The binder covers a patch of the target built from neighbouring strands, with two loops at its edge. The patch mixes greasy and charged ground: small and aromatic side chains lie in the middle, with acids and an arginine around them. The target is a DUF1488 family protein from Bordetella, and the sequence used here may be only one domain of it. The binder is a three-helix minibinder. All structures and all effects on binding described here are computed by a model; none is measured in the laboratory.

Target sequence: MFDETARFSPNPKGVAFAFDDRGGDPCVGWVSVDALAELMGKDLSQSEALAAYEKHFCRIHAIVERKISVSQGSRVFVEDLFGA

Starting binder sequence: MSKIAKKAIKTLKKALKLFSKAKKKLAKKGIAKNDKKLVSRIDESKEFLKDILKEEEENKKISEKKSKKYLKQAKKFLKFAKKLMKIVKKKAQ

A model of the two together, with the target as the first chain:
Amino acid sequence: MFDETARFSPNPKGVAFAFDDRGGDPCVGWVSVDALAELMGKDLSQSEALAAYEKHFCRIHAIVERKISVSQGSRVFVEDLFGA
Amino acid sequence: MSKIAKKAIKTLKKALKLFSKAKKKLAKKGIAKNDKKLVSRIDESKEFLKDILKEEEENKKISEKKSKKYLKQAKKFLKFAKKLMKIVKKKAQ
């Protein structure tokens, strides 16, 4: 389920969100506007960035869970879209 | 300010205090060496909740619907913060 309270975060530009991990505990993440733009293939306004998160939340949440499991933080950048 | 917004603010502040207490206890006991993931998760949870708290306190026109969603989030984070306190207390033994 995507976070209906996801918010644009301006410094650095991204979308902040929370979701339930597999244990039912809230997990915080953040995805850069640049990563969202890469997913959509175009530059994004603030509202379009929120919509892009909602469209791609499954992949974004999975990346956050993976990064946390390997102690690489919970922020999703462009390079994370091309990693395992 | 709506009744739901007031309850959300109270719940957010309680969760933030408990996350701070858990982090302080981890740091004091020196058990945080292997708990880098836990410290990061506490810090990120606090940042997220601080942003919500700021909106609740500063946006006098926030909708009751949005405040209900924030209250639901705050309750989830409060429950998690309580769970972390139990874990931290056990590790401190």

On the target, the strand residues include Arg7, Ala16 to Asp21 and Asp25 to Val28, while Asp3, Glu4, Thr5, Ser71 and Ser74 lie in loops. The starting binder meets them with its second and third helices. Binder Phe48 and Phe77 cover the greasy middle, and binder Phe80 lies over target Asp25 and Pro26. Around them, binder Arg41 pairs with target Asp21, Lys76 with Asp20, Lys83 with Asp25, Lys69 with Glu4, and Asp51 with Arg7. Each trial alters the incumbent, the best design so far, and its substitutions are kept only if predicted affinity rises.

The first trial places glycine in place of Phe48 and isoleucine in place of Phe77. In the incumbent, Phe48 on helix 2 touches target Arg7, Ala16, Phe17, Ala18 and Val28, and Phe77 on helix 3 touches Ala18, Pro26 and Val28. Predicted affinity falls sharply, and the incumbent stays. Gly48 only grazes Val28, Ile77 keeps Pro26 and Val28, and the modelled binder settles in a shifted position. The loss of aromatic bulk from the greasy middle is a likely cause, though the pair cannot be split.

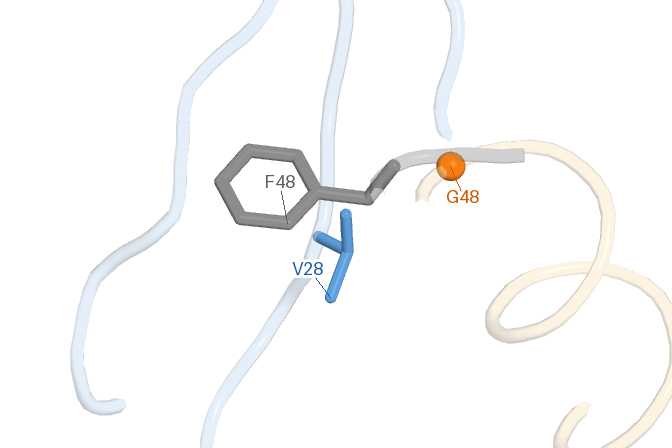
Glycine in place of binder Phe48, near target Val28, with the old side chain in gray, the new one in orange and the target in blue. Each close-up shows one of several predicted models, with close polar atoms joined by dashes; some don't hold up in repeat predictions, and the text doesn't count them.

The next trial puts glutamine in place of Lys76 and tyrosine in place of Phe80, both on helix 3. Lys76 forms a salt bridge with target Asp20, and Phe80 lies against Asp25 and Pro26. The double variant is a much poorer predicted binder and is dropped. Gln76 now rests on target Thr5, Tyr80 touches Phe2 and Pro26, and the binder again shifts. Glutamine has no charge to offer Asp20, which may explain part of the loss; the share due to tyrosine is unknown.

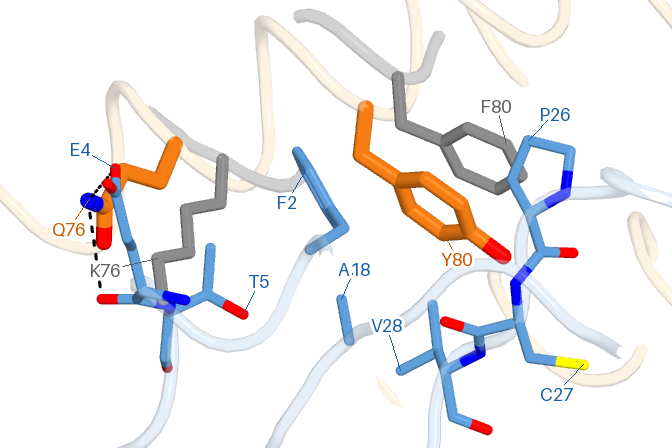
Glutamine in place of Lys76 and tyrosine in place of Phe80, with target residues including Thr5, Pro26 and Phe2 drawn.

Position 76 returns with arginine in place of Lys76, the residue paired with target Asp20. This brings a predicted gain, and Arg76 is carried forward in a new incumbent. The contacts do not readily explain it: in this model Arg76 makes only light contact with target Pro26, and the salt bridge is not seen. Elsewhere, binder Asp51 and Glu55 now lie against target Arg7, while Lys37 loses its hydrogen bond to the backbone of Ser69. Arginine does at least keep the positive charge near Asp20.

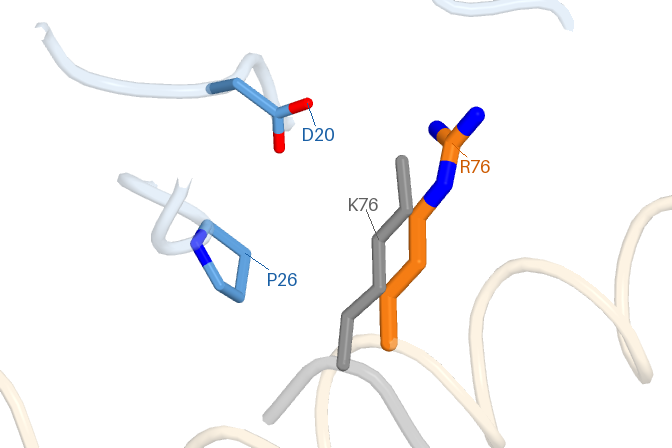
Arginine in place of binder Lys76, with target Asp20 and Pro26 drawn.

The following trial sets aspartate in place of Gln73, a helix 3 residue that hydrogen-bonds to target Asp3 and Thr5. The variant is a poorer predicted binder than the incumbent, which stands. Asp73 keeps the bond to Thr5 but loses the one to Asp3, and binder Asp51 and Glu55 no longer touch target Arg7. An acid placed near the acidic Asp3 is probably unwelcome.

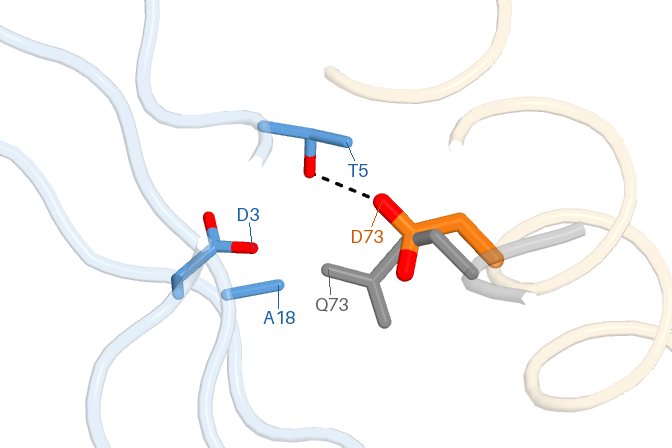
Aspartate in place of binder Gln73, with target Asp3, Thr5 and Ala18 drawn.

Two positions change next: threonine in place of Glu44 and glycine in place of Phe80. Glu44, on helix 2, rests on target Val28 and hydrogen-bonds to Ser74; Phe80 covers Asp25 and Pro26. Predicted affinity hardly moves, and neither substitution is kept. Both new side chains make only slight contact, Thr44 with Val28 and Gly80 with Pro26. Binder Phe48 and Ile52 gain contact with target Arg7, but nothing in the contacts clearly shows why so much lost surface costs so little.

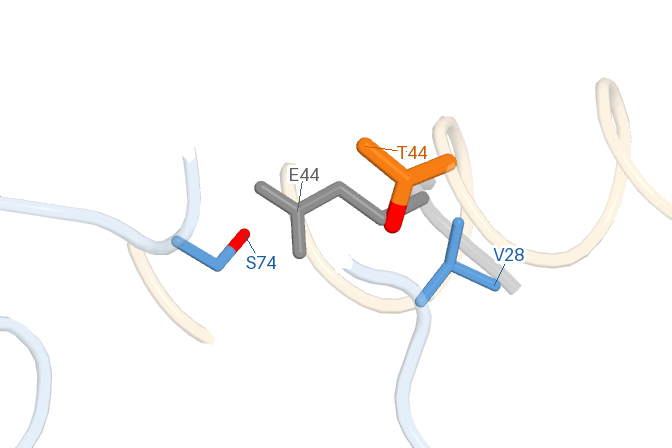
Threonine in place of binder Glu44, with target Val28 and Ser74 drawn.

Valine in place of Phe48 is then tried alone. In the incumbent, Phe48 touches target Ala16, Phe17, Ala18 and Val28. A large predicted loss follows, so phenylalanine remains. Val48 holds on to Val28 only, the binder shifts, and binder Arg41 leaves target Cys27 for Ile68. Valine is greasy but much smaller, so it probably cannot fill the space that the aromatic ring occupies.

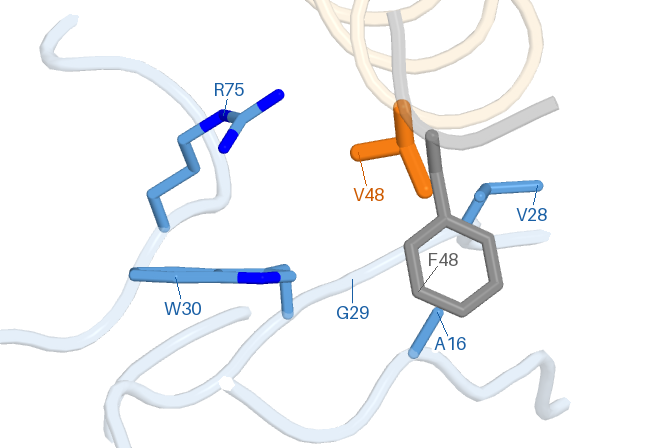
Valine in place of binder Phe48, with target residues including Ala16 and Val28 drawn and the old binder laid onto the new pose.

Tryptophan in place of Phe77 tests a larger ring at a position that touches target Ala18, Pro26 and Val28. The variant ranks as a poorer predicted binder, and the incumbent is unchanged. Trp77 keeps all three contacts and adds Cys27, yet other binder residues lose theirs: Glu44 its hydrogen bond to Ser74, Gln73 its bond to Asp3, and Glu55 its contact with Arg7. The extra bulk may be more than the site takes without disturbing its surroundings.

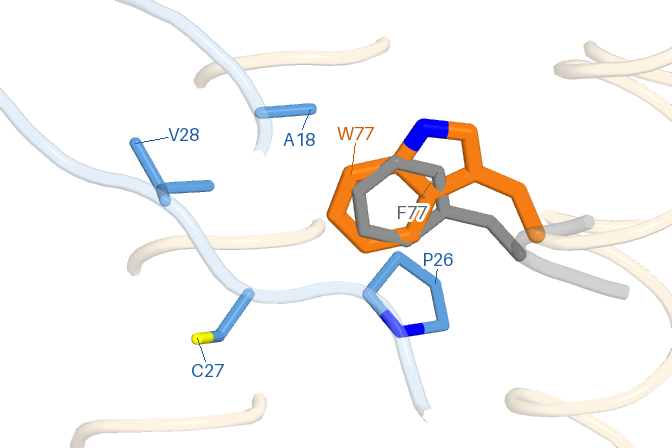
Tryptophan in place of binder Phe77, with target Ala18, Pro26, Cys27 and Val28 drawn.

The next substitution is asparagine in place of Phe80, the ring over target Asp25 and Pro26. Predicted affinity drops steeply, and Phe80 stays. The model no longer places the binder with any certainty, so no new contacts can be described. A polar side chain is a likely poor match for the greasy face of Pro26.

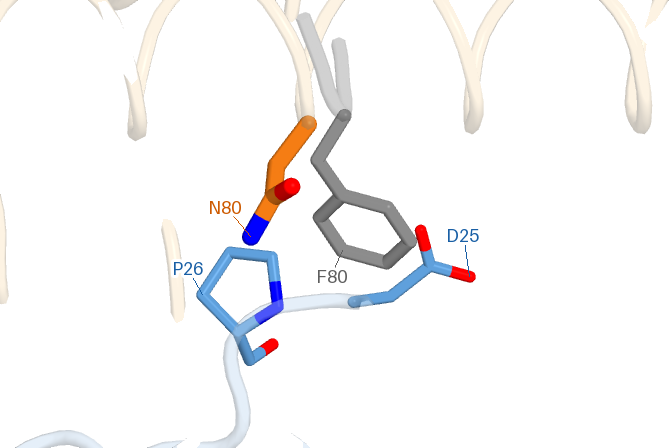
Asparagine in place of binder Phe80, laid onto the earlier design's pose, with target Asp25 and Pro26 drawn.

On helix 2, tryptophan in place of Asp51 comes next. The aspartate lies against target Arg7. The result is a predicted loss, and the incumbent keeps its aspartate. Trp51 reaches more of the target, touching Arg7, Phe8, Ser9 and Ala16, while Glu55 lets go of Arg7. More contact does not bring a better prediction here, perhaps because the negative charge beside Arg7 is gone.

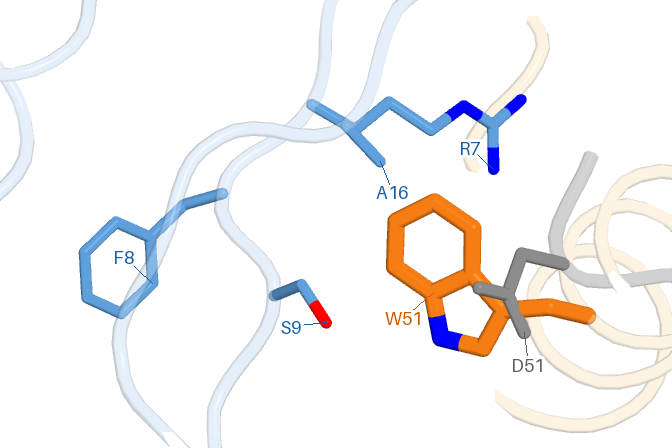
Tryptophan in place of binder Asp51, with target Arg7, Phe8, Ser9 and Ala16 drawn.

A further pair combines lysine in place of Ala27 with leucine in place of Phe80. Ala27 sits on helix 1 and has no steady contact with the target; Phe80 touches Asp25 and Pro26. The variant is level with the incumbent in predicted affinity and is not adopted. Lys27 also stays clear of the target, and Leu80 keeps both of Phe80's contacts. Leucine, also greasy, seems an adequate stand-in for the ring, as far as a paired trial can show.

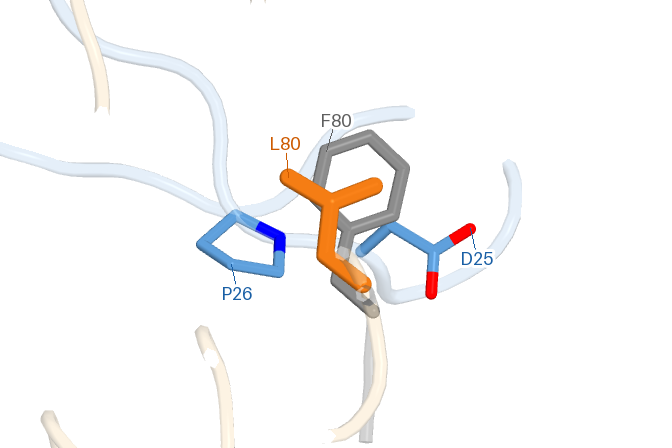
Leucine in place of binder Phe80, with target Asp25 and Pro26 drawn.

Leucine in place of Arg41 removes a busy helix 2 residue. Arg41 forms a salt bridge with target Asp21, hydrogen-bonds to the backbone of Asp25 and Pro26, and lies against Cys27. The predicted loss is large, and the arginine is retained. Leu41 merely skims Pro26. It can neither pair with an acid nor form side-chain hydrogen bonds, which is a likely reason for the fall.

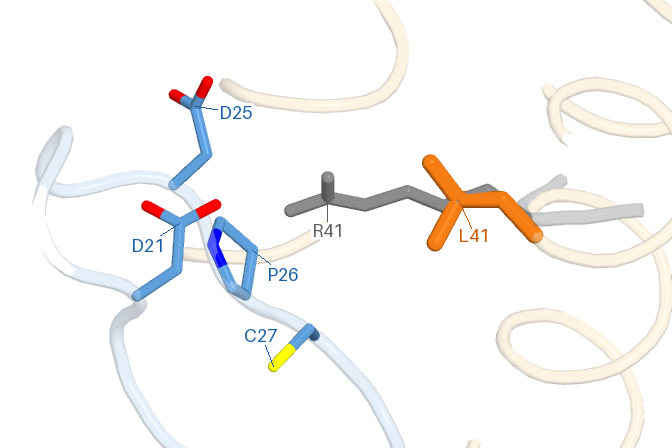
Leucine in place of binder Arg41, with target Asp21, Asp25, Pro26 and Cys27 drawn.

Position 73 is revisited with glutamate in place of Gln73, which hydrogen-bonds to target Asp3 and Thr5. Again the change makes a poorer predicted binder, and the incumbent holds. Glu73 still touches Thr5 but now sits close to Asp3, a residue of like charge. Repulsion between the two acids is the probable cause, in keeping with the result for aspartate at this position.

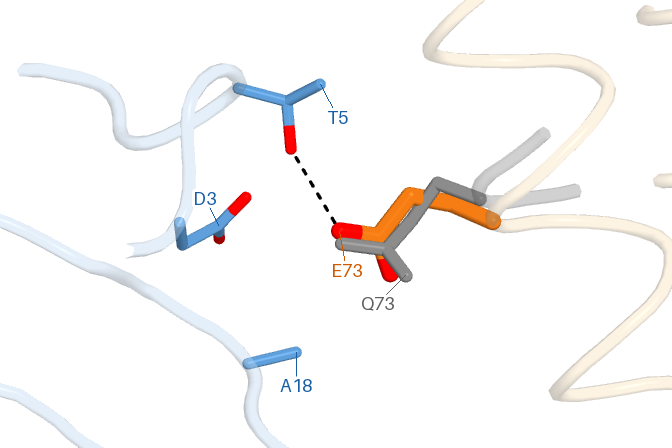
Glutamate in place of binder Gln73, with target Asp3, Thr5 and Ala18 drawn.

The next trial joins glutamate in place of Lys37 and leucine in place of Lys69. Lys37, on helix 2, hydrogen-bonds to target Ser71; Lys69, on helix 3, lies against Glu4 and forms a salt bridge with it. Predicted affinity rises, and both substitutions enter the new incumbent alongside Arg76. Glu37 keeps the bond to Ser71, and Leu69 still touches Glu4 without the salt bridge. Binder Phe48 and Ile52 now reach target Arg7, whereas Glu55 does not. The contacts do not show which substitution brings the gain.

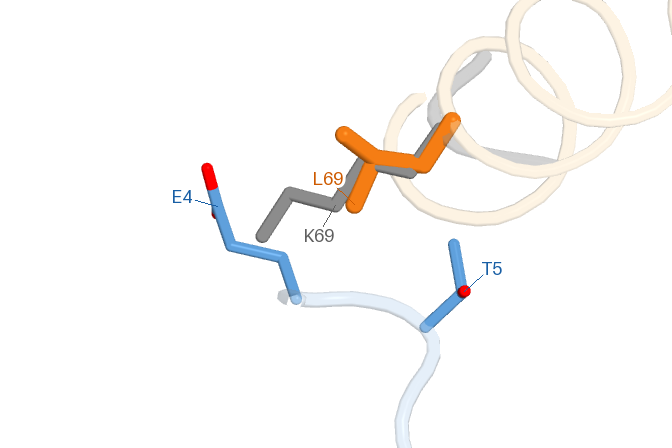
Leucine in place of binder Lys69, with target Glu4 and Thr5 drawn.

Two neighbours on helix 2 are then exchanged: asparagine in place of Asp51 and leucine in place of Ile52. Asp51 forms a salt bridge with target Arg7, and Ile52 touches the same arginine. Together they give a predicted loss, and the incumbent stays. Asn51 has only a faint contact with Arg7, Leu52 keeps its own, and Phe48 loses touch with that residue. The missing negative charge is a plausible reason, though leucine's part is not isolated.

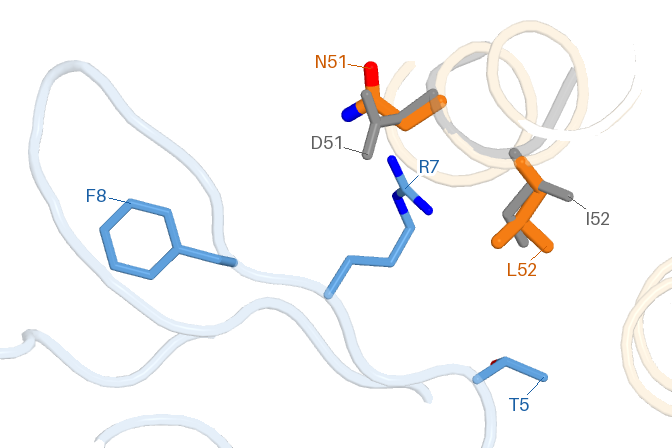
Asparagine in place of Asp51 and leucine in place of Ile52, with target Thr5, Arg7 and Phe8 drawn.

Glutamine in place of Glu44 alters a residue that touches target Val28 and hydrogen-bonds to Ser74. The prediction is essentially unchanged, and the glutamate stays. Gln44 makes the same two contacts. The negative charge itself therefore seems to matter little here.

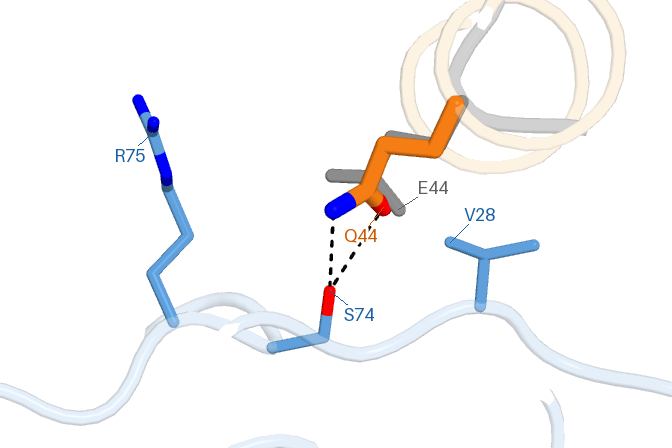
Glutamine in place of binder Glu44, with target Val28, Ser74 and Arg75 drawn.

Glutamine also goes in place of Ile52, which rests against target Arg7. This variant is a poorer predicted binder and is set aside. Gln52 hydrogen-bonds to Thr5 instead, while binder Phe48 loses its contact with Arg7 and Asp51 its salt bridge. The new polar bond does not appear to repay the loss of a greasy side chain.

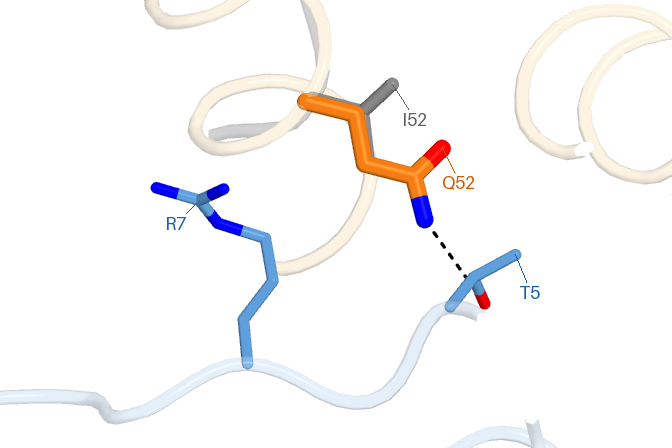
Glutamine in place of binder Ile52, with target Thr5 and Arg7 drawn.

Alanine in place of Glu37 removes the side chain that hydrogen-bonds to target Ser71. Predicted affinity stays about where it was, and Glu37 is kept. Ala37 has no steady contact with the target, so the bond to Ser71 probably contributes little.

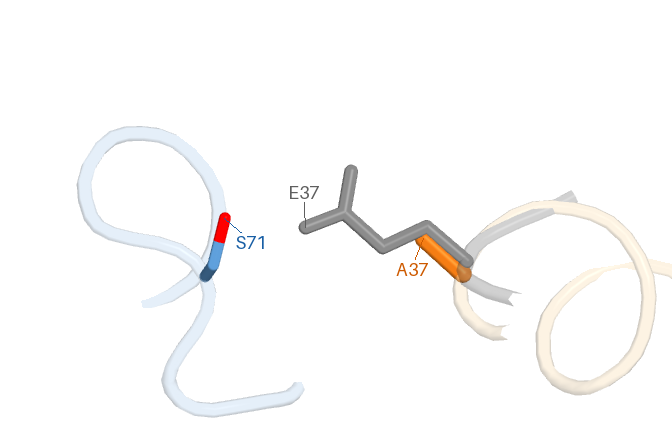
Alanine in place of binder Glu37, with target Ser71 drawn.

Next, alanine in place of Arg76 cuts back a residue that, in the present incumbent, forms a salt bridge with target Asp20. The variant is a far poorer predicted binder, and the arginine stays. Ala76 has only a marginal contact with Pro26, and binder Glu37, Arg41 and Asp51 each lose a contact too. Loss of the positive charge facing Asp20 is the likeliest reason.

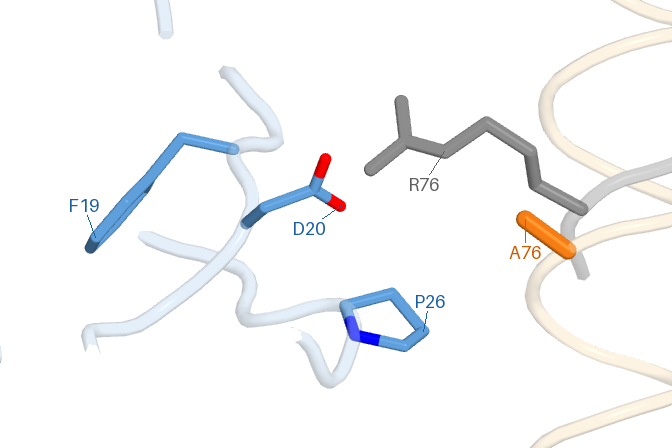
Alanine in place of binder Arg76, with target Phe19, Asp20 and Pro26 drawn.

Glutamate in place of Arg76 reverses the charge at the same position, again removing the salt bridge with target Asp20. A steep predicted loss results, and the incumbent is unchanged. Glu76 lies near target Glu4, the binder shifts, and Phe48 and Asp51 lose contact with Arg7. An acid on this acidic side of the target probably meets repulsion.

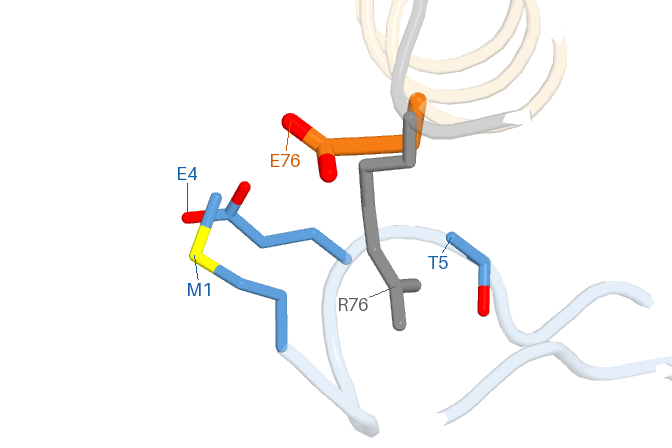
Glutamate in place of binder Arg76, with target Met1, Glu4 and Thr5 drawn and the old binder laid onto the new pose.

The best design overall is thus the incumbent that carries Glu37, Leu69 and Arg76. It is a better predicted binder than the starting design, and its interface is modelled with confidence.

Final binder sequence: MSKIAKKAIKTLKKALKLFSKAKKKLAKKGIAKNDKELVSRIDESKEFLKDILKEEEENKKISEKKSKLYLKQAKRFLKFAKKLMKIVKKKAQ

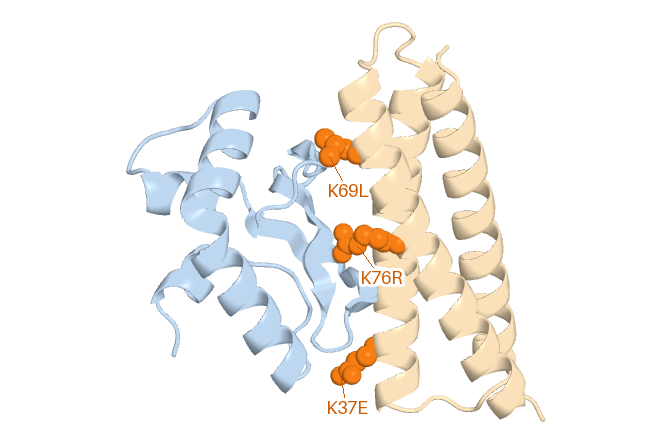
The whole final complex, with the target in pale blue, the binder in pale orange and the side chains that differ from the start as orange spheres.

Taken together, the predictions favor a binder with a greasy aromatic centre and charges matched around it. Phenylalanine at position 48 is the clearest need in the middle, over target Ala16, Phe17, Ala18 and Val28, since valine alone is much worse. Phenylalanine also suits position 77, where tryptophan is worse; isoleucine there is tested only alongside the loss of Phe48. At position 80 a greasy side chain is the safer choice. Asparagine is very poor, leucine and even glycine pass in paired trials, and tyrosine is tested only within a failing pair.

Around this centre, positive charge belongs at binder positions 41 and 76, facing target Asp21 and Asp20, with arginine predicted to be better than lysine at 76. A negative charge at 51 suits target Arg7, and a greasy residue at 52 is preferred to glutamine. Position 73 favors neutral glutamine over either acid beside target Asp3. Positions 44 and 37 are more forgiving: glutamine replaces Glu44, and alanine replaces Glu37, with little predicted change. Leucine at 69 belongs to a pair that gains, but its own share is unproven.

The things to avoid are acids near target Asp3, Glu4 and Asp20, small side chains in place of Phe48, and the loss of the arginines at 41 and 76. Added contact is no guarantee either, as the tryptophans at 51 and 77 show: both touch more of the target, and both are poorer predicted binders.